Interviewer: The target is Gibberellin-regulated protein 7 from Arabidopsis thaliana: TISDAFGSGAVAPAPQSKDGPALEKWCGQKCEGRCKEAGMKDRCLKYCGICCKDCQCVPSGTYGNKHECACYRDKLSSKGTPKCP

The starting minibinder is: NLEKEIEEGKERIEQELAIYGNDDDEPEAKQEIKELKEIKKKLASDEVKEKIKSLSDKELLEFIKKESGKDEKFFSNFKDPQDLRLYFIKPV

Computed backbone of the complex, before any changes:
């Protein structure tokens, strides 16, 4: 049975506010805030951007709060170490 | 309030170094962190750390450049001289 069309009211896909170009702009803005107090800002911006584009989420604040974004919290490098600042 | 900012800066730097220094997908970042750690070991004595604490921001950058043999661009990823100071003051 098809249950997604009944009772929800949301049939069309959400606007692409986080699609390719919009996602990059949104991630840039979120990562500027995230990396504001980073010790190595340019590195922080690069890594945050990678993670944001993959996860479409950035934790609040300049440090911590990774529970807010499970994908961001759990993303690992190929070596199995945390990827996201 | 200043002590709190110093402690948060140390924790932030530690997290960043673990991320960038272990990422085989970004070998330039990994190499940069390796070299930075080697410089920190060179400058690890208590006497040097006390000098680093006493230097102004401008004096600090010149001191680290002179002792490391690296130019200012190598350290440009640091947000400001205080973060650089905190990194070198922290025990190896």
């Amino acid at each position: 049975t098809i249950s997604d069309a009944f009772g929800s009211g949301a049939v069309a896909p959400a606007p692409q506010s986080k699609d390719g170009p919009a996602l990059e702009k949104w991630c840039g803005q979120k990562c500027e805030g995230r990396c504001k107090e980073a010790g190595m800002k340019d590195r922080c911006l690069k890594y945050c951007g990678i993670c944001c584009k993959d996860c479409q989420c950035v934790p609040s604040g300049t440090y911590g709060n990774k529970h807010e974004c499970a994908c961001y919290r759990d993303k690992l490098s190929s070596k199995g170490t945390p990827k996201c600042p | 309030n200043l002590e709190k900012e110093i402690e948060e800066g140390k924790e932030r730097i530690e997290q960043e170094l673990a991320i960038y220094g272990n990422d085989d997908d970004e070998p330039e970042a990994k190499q940069e962190i390796k070299e930075l750690k080697e410089i920190k070991k060179k400058l690890a004595s208590d006497e040097v750390k006390e000098k680093i604490k006493s230097l102004s921001d401008k004096e600090l950058l010149e001191f680290i450049k002179k002792e490391s043999g690296k130019d200012e661009k190598f350290f440009s990823n640091f947000k400001d001289p205080q973060d650089l100071r905190l990194y070198f003051i922290k025990p190896v």

Designer: Every structure and outcome here is a computed prediction, not a laboratory measurement.

Interviewer: Does the binder lose affinity with Ala29Ser and Pro91Asn?

Designer: Yes, predicted affinity falls sharply. Ala29, in helix 2, rests against the target's Arg43, while Pro91 has no steady contact. The variant cannot be placed reliably on the target, and neither substitution can be singled out. The starting design remains the current lead.

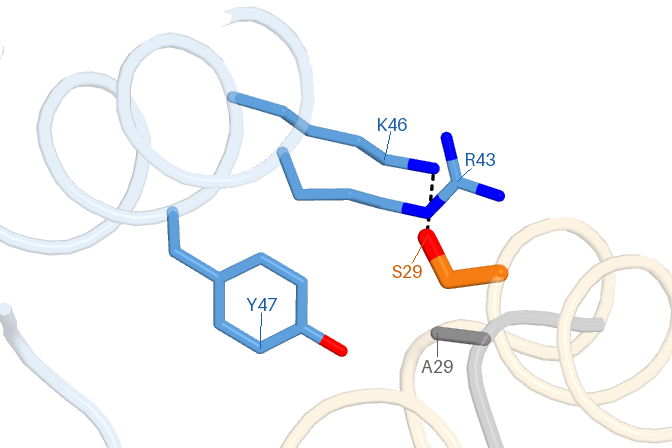
Ala29Ser is shown with the old side chain in gray, the new one in orange, and target residues Arg43, Lys46 and Tyr47 in blue. These views use one predicted model apiece and draw its polar contacts as dashes; only those that persist from model to model count as bonds in the text.

Interviewer: Do Asn22Asp and Glu28Asp make it a weaker binder?

Designer: Yes, much weaker in the prediction. Asn22 lies against the target's Thr81, and Glu28 grazes its Arg43. Again no dependable binding arrangement emerges, so there are no new contacts to explain the loss.

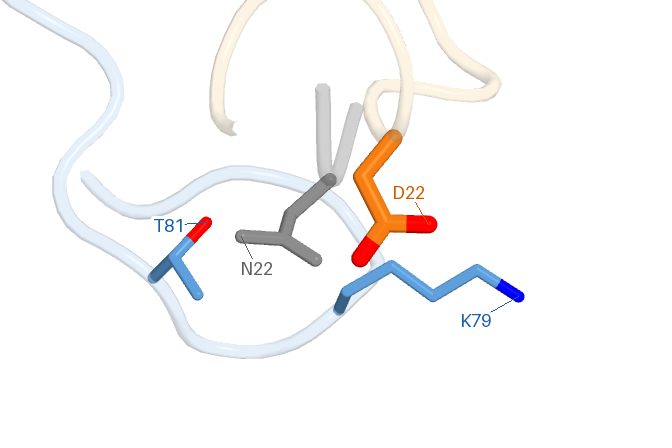
Asn22Asp is shown with target residues Lys79 and Thr81.

Interviewer: Rate Asp80Asn with Asp83Phe as positive, negative or null for affinity.

Designer: Positive, by prediction, and this becomes the current lead. Position 80, previously without steady contact, now brushes the target's Glu37, Ala38 and Gly39. Phe83 keeps the aspartate's contact with target Gly39 and adds Met40. Extra nonpolar contact may help, as may shedding negative charge near Glu37.

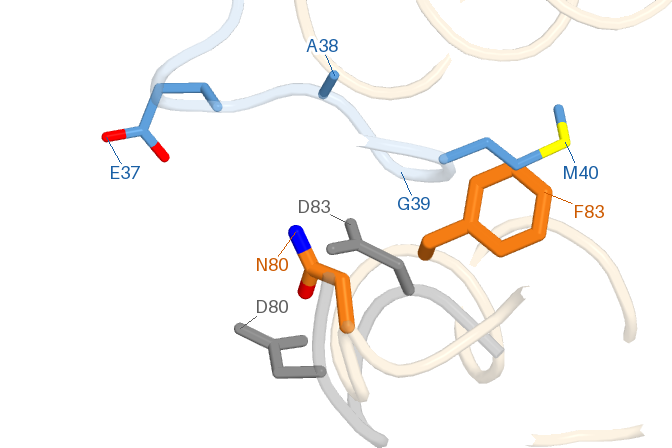
Asp83Phe and Asp80Asn are shown with target residues Glu37, Ala38, Gly39 and Met40.

Interviewer: Do Tyr20Ile and Glu28Trp weaken or strengthen the association?

Designer: They are predicted to weaken it greatly. Tyr20 nestles among the target's Met40, Arg43 and Tyr47 and hydrogen-bonds to its Cys44 backbone. Isoleucine, shorter and lacking a hydroxyl, retains only Met40. Position 28 moves from grazing target Arg43 to leaning on Asp42, and the binder shifts. Losing the tyrosine is a plausible cause, though not isolated.

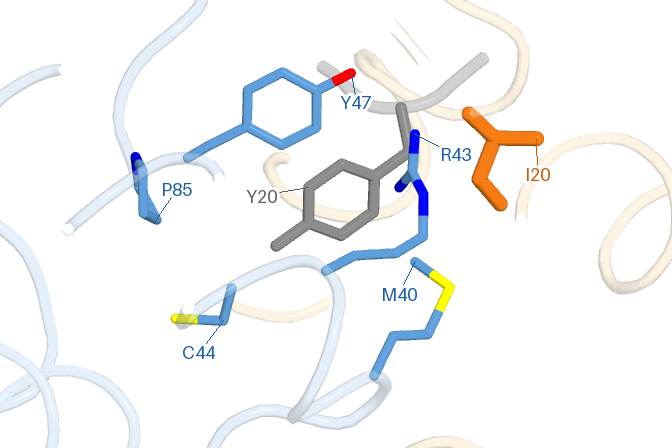
Tyr20Ile is shown with target residues Met40, Arg43, Cys44 and Tyr47.

Interviewer: Assume Ile19Tyr and Asp24His are introduced. Is binding predicted to drop?

Designer: Yes, steeply. Ile19 touches the target's Tyr47, Lys83 and Pro85. Tyrosine gives up Tyr47 but adds Pro82, Cys84 and a hydrogen bond to the Lys83 backbone. His24 hydrogen-bonds to target Lys79, which aspartate hardly reaches. However, the binder's Arg12 and Gln15 lose their hydrogen bonds to target Thr62 and Lys66, so the local gains may come at the cost of seating helix 1.

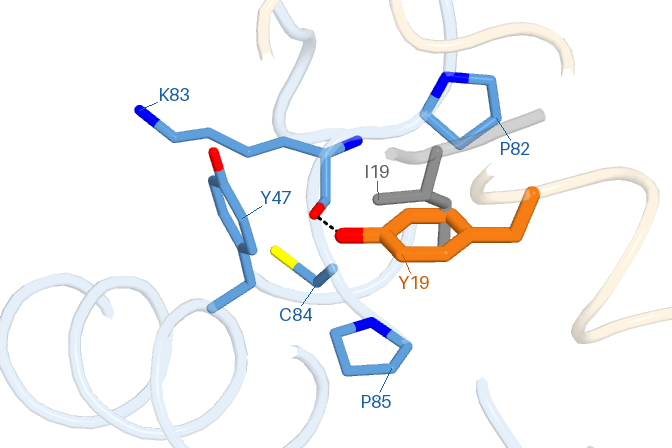
Ile19Tyr is shown with target residues Tyr47, Pro82, Lys83, Cys84 and Pro85.

Interviewer: Does the variant with Glu67Val and Ser76Lys lose affinity?

Designer: No, predicted affinity is roughly preserved. Neither original residue contacts the target steadily, nor does Val67, and Lys76 only skims its Asp42. The current lead stands.

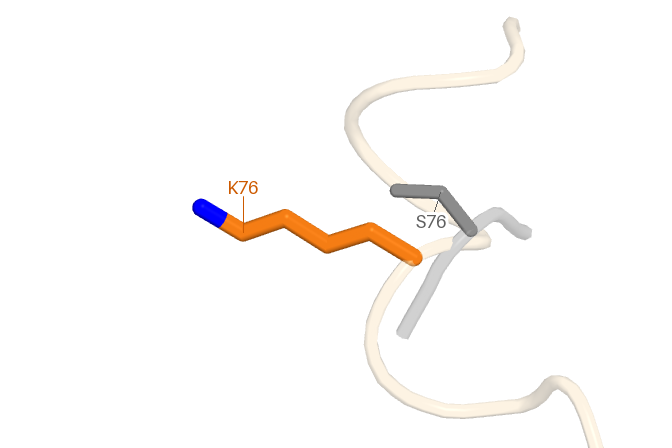
Ser76Lys is shown with no target residue close enough to draw.

Interviewer: Do Ala18Leu and Glu26Asp make it a weaker binder?

Designer: No, it is predicted to be slightly stronger, and both carry forward. Leu18 reaches the target's Thr81 and Pro82, which alanine does not. Asp26 keeps the glutamate's salt bridge to target Lys46 and contact with Tyr47, adding a bridge to Arg43 and a hydrogen bond to Tyr47. Either substitution could supply the small gain.

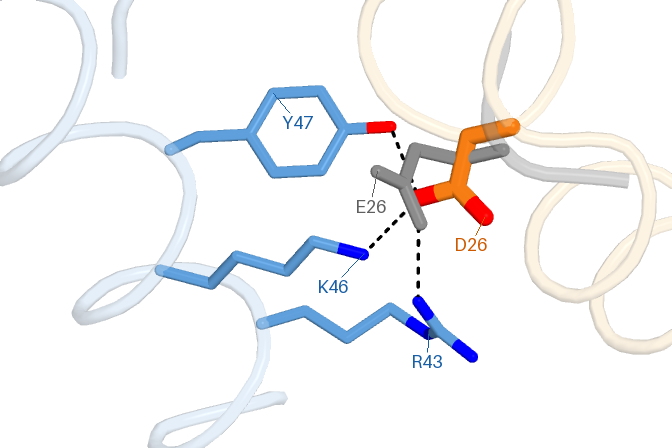
Glu26Asp is shown with target residues Arg43, Lys46 and Tyr47.

Interviewer: Are Glu32Leu and Asn80Gln positive, negative or null for affinity?

Designer: Most likely null, going by the prediction, so neither is kept. Position 32 trades a salt bridge with target Arg43 for nonpolar contact with Met40. At position 80, the longer amide moves its hydrogen bond from the target's Ala38 backbone to that of Lys36. These exchanges may balance out.

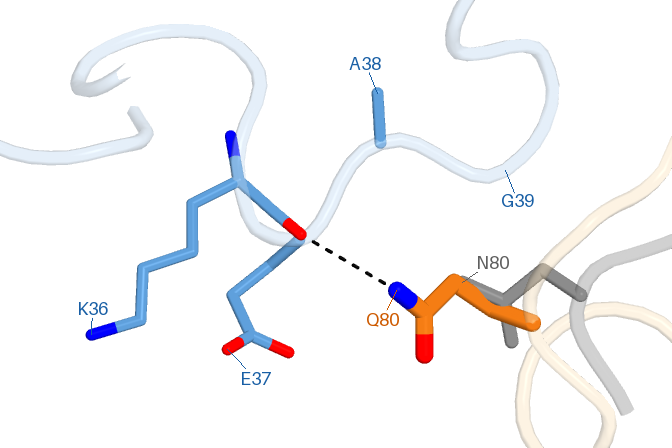
Asn80Gln is shown with target residues Lys36, Glu37, Ala38 and Gly39.

Interviewer: Do Asn77Tyr and Phe78Trp weaken or strengthen the association?

Designer: They weaken the modelled association. Tyr77, like the asparagine, makes only glancing contact, and Trp78 meets target Met40 just as phenylalanine does. Elsewhere, the binder's Glu16 and Ile19 lose packing against target Met40 and Lys83, respectively. The extra bulk may disturb the fit.

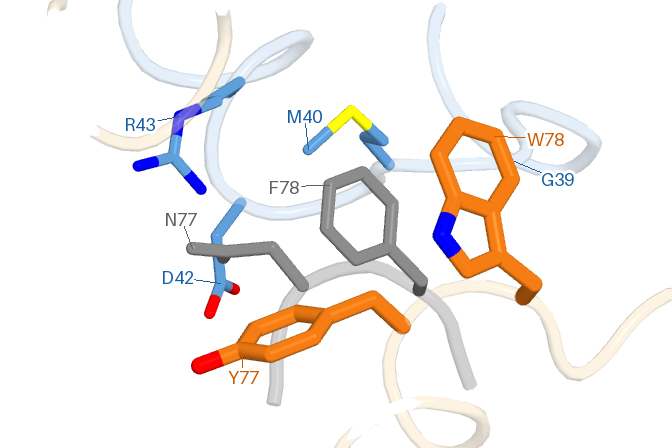
Asn77Tyr and Phe78Trp are shown with target residues Gly39, Met40, Asp42 and Arg43.

Interviewer: Suppose the next step is Glu16Val alone. Is binding predicted to drop?

Designer: Yes, it is predicted to drop. Glu16 hydrogen-bonds to the target's backbone at Gly39 and Met40. Valine still touches Met40, but its side chain cannot accept hydrogen bonds, which probably explains the loss.

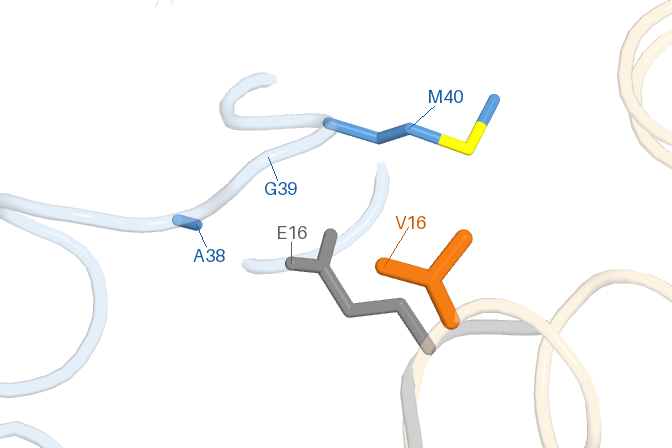
Glu16Val is shown with target residues Ala38, Gly39 and Met40.

Interviewer: Does the variant with Glu32Ile and Ile64Leu lose affinity?

Designer: No, it gains predicted affinity and becomes the current lead. Ile32 settles against target Met40, while the binder's Glu28 takes over the salt bridge to Arg43. Position 64 has no steady target contact either way. Leu32 makes the same trade without a net gain, so the difference may lie in side-chain shape or in the accompanying substitutions.

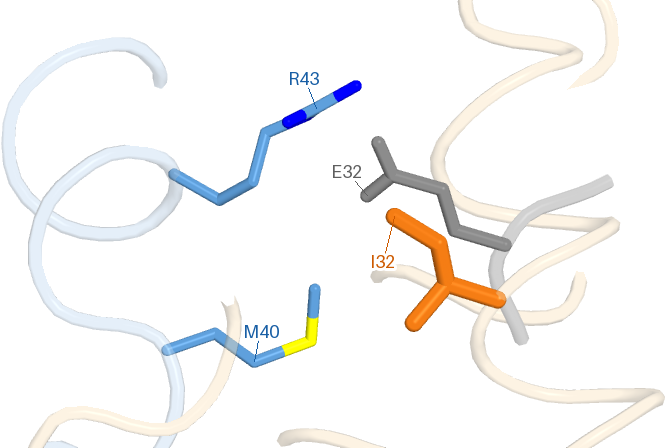
Glu32Ile is shown with target residues Met40 and Arg43.

Interviewer: Does Lys90Leu make it a weaker binder?

Designer: No, a stronger one in the prediction, and it is kept. Neither residue at this loop position steadily touches the target, so the contacts do not explain the gain.

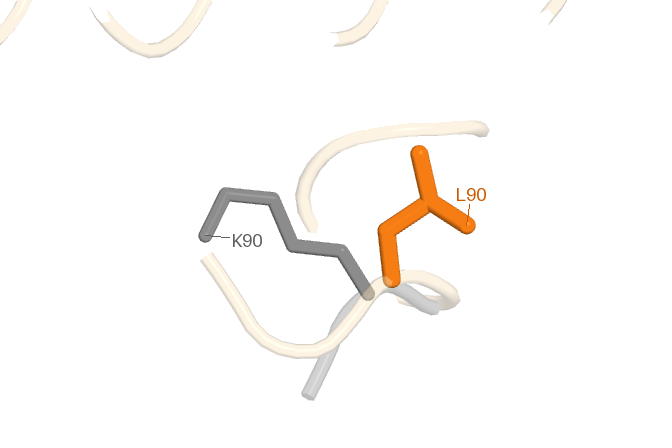
Lys90Leu is shown with no target residue close enough to draw.

Interviewer: How do you rate Tyr20Glu with Asn22Tyr: positive, negative or null?

Designer: Strongly negative for predicted affinity. Glu20 scarcely reaches target Met40 and loses the tyrosine's other contacts. Position 22 gives up target Thr81 and a hydrogen bond to Lys79, lying against Tyr47 instead. Both steps that remove Tyr20 fare very poorly, suggesting it is an anchor, though each includes another substitution.

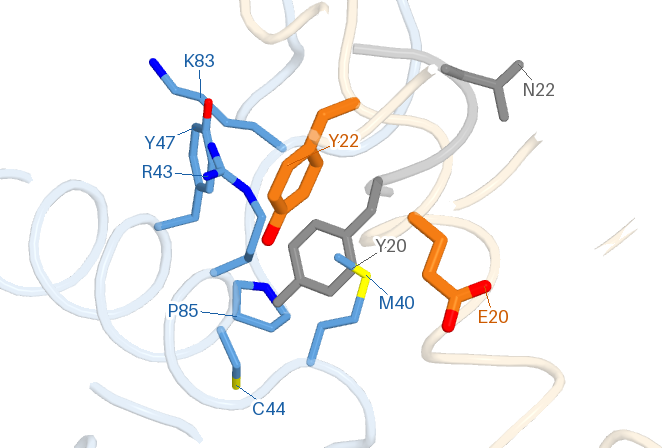
Asn22Tyr and Tyr20Glu are shown, the old binder overlaid on the new pose, with target residues Met40, Arg43, Cys44 and Tyr47.

Interviewer: Do Leu18Ile and Asp24Glu weaken or strengthen the association?

Designer: Neither, as far as the prediction shows, so the current lead stays. Ile18 keeps target Pro82 but loses Thr81, and either acid at position 24 only brushes target Ser78 and Lys79. These conservative substitutions seem tolerated.

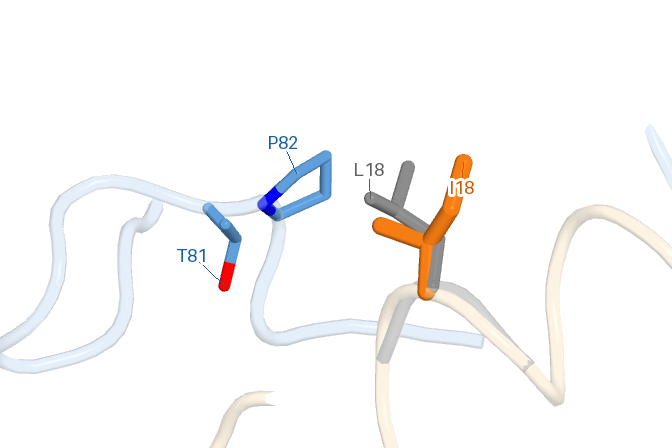
Leu18Ile is shown with target residues Thr81 and Pro82.

Interviewer: Which design ranks best overall?

Designer: The one combining Ala18Leu, Glu26Asp, Glu32Ile, Ile64Leu, Asp80Asn, Asp83Phe and Lys90Leu. It is predicted to bind far better than the start, with a confidently modelled interface.

Its sequence is: NLEKEIEEGKERIEQELLIYGNDDDDPEAKQIIKELKEIKKKLASDEVKEKIKSLSDKELLEFLKKESGKDEKFFSNFKNPQFLRLYFILPV

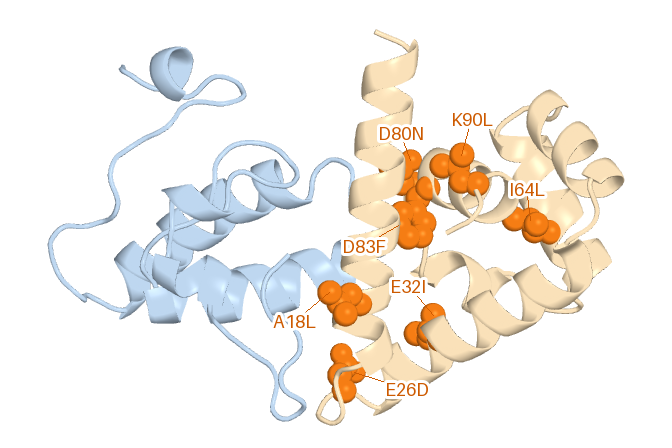
The whole final complex is shown with the target in pale blue, the binder in pale orange, and side chains that differ from the start as orange spheres.

Interviewer: What does this target want from a binder?

Designer: The predictions favor an interface carried by helix 1. Glu16 supplies a carboxylate for the target's Gly39 and Met40 backbone, and Tyr20 supplies a hydrogen-bonding aromatic side chain among its Met40, Arg43 and Tyr47. Aliphatic residues at binder positions 18 and 19 meet the target's C-terminal stretch, while the long polar Arg12 and Gln15 reach its Thr62 and Lys66.

They also favor nonpolar binder residues at 32, 33, 78 and 83 around target Gly39 and Met40, with a neutral amide at 80. Acids at binder positions 23, 26 and 28 complement the target's Lys83 and Arg43, and leucine is preferred at 90 despite having no steady contact.

They disfavor valine at binder position 16 and, on the evidence of paired substitutions, replacing Tyr20 or Asn22 or enlarging 19, 77 and 78. Ala29Ser with Pro91Asn is also a pair to avoid.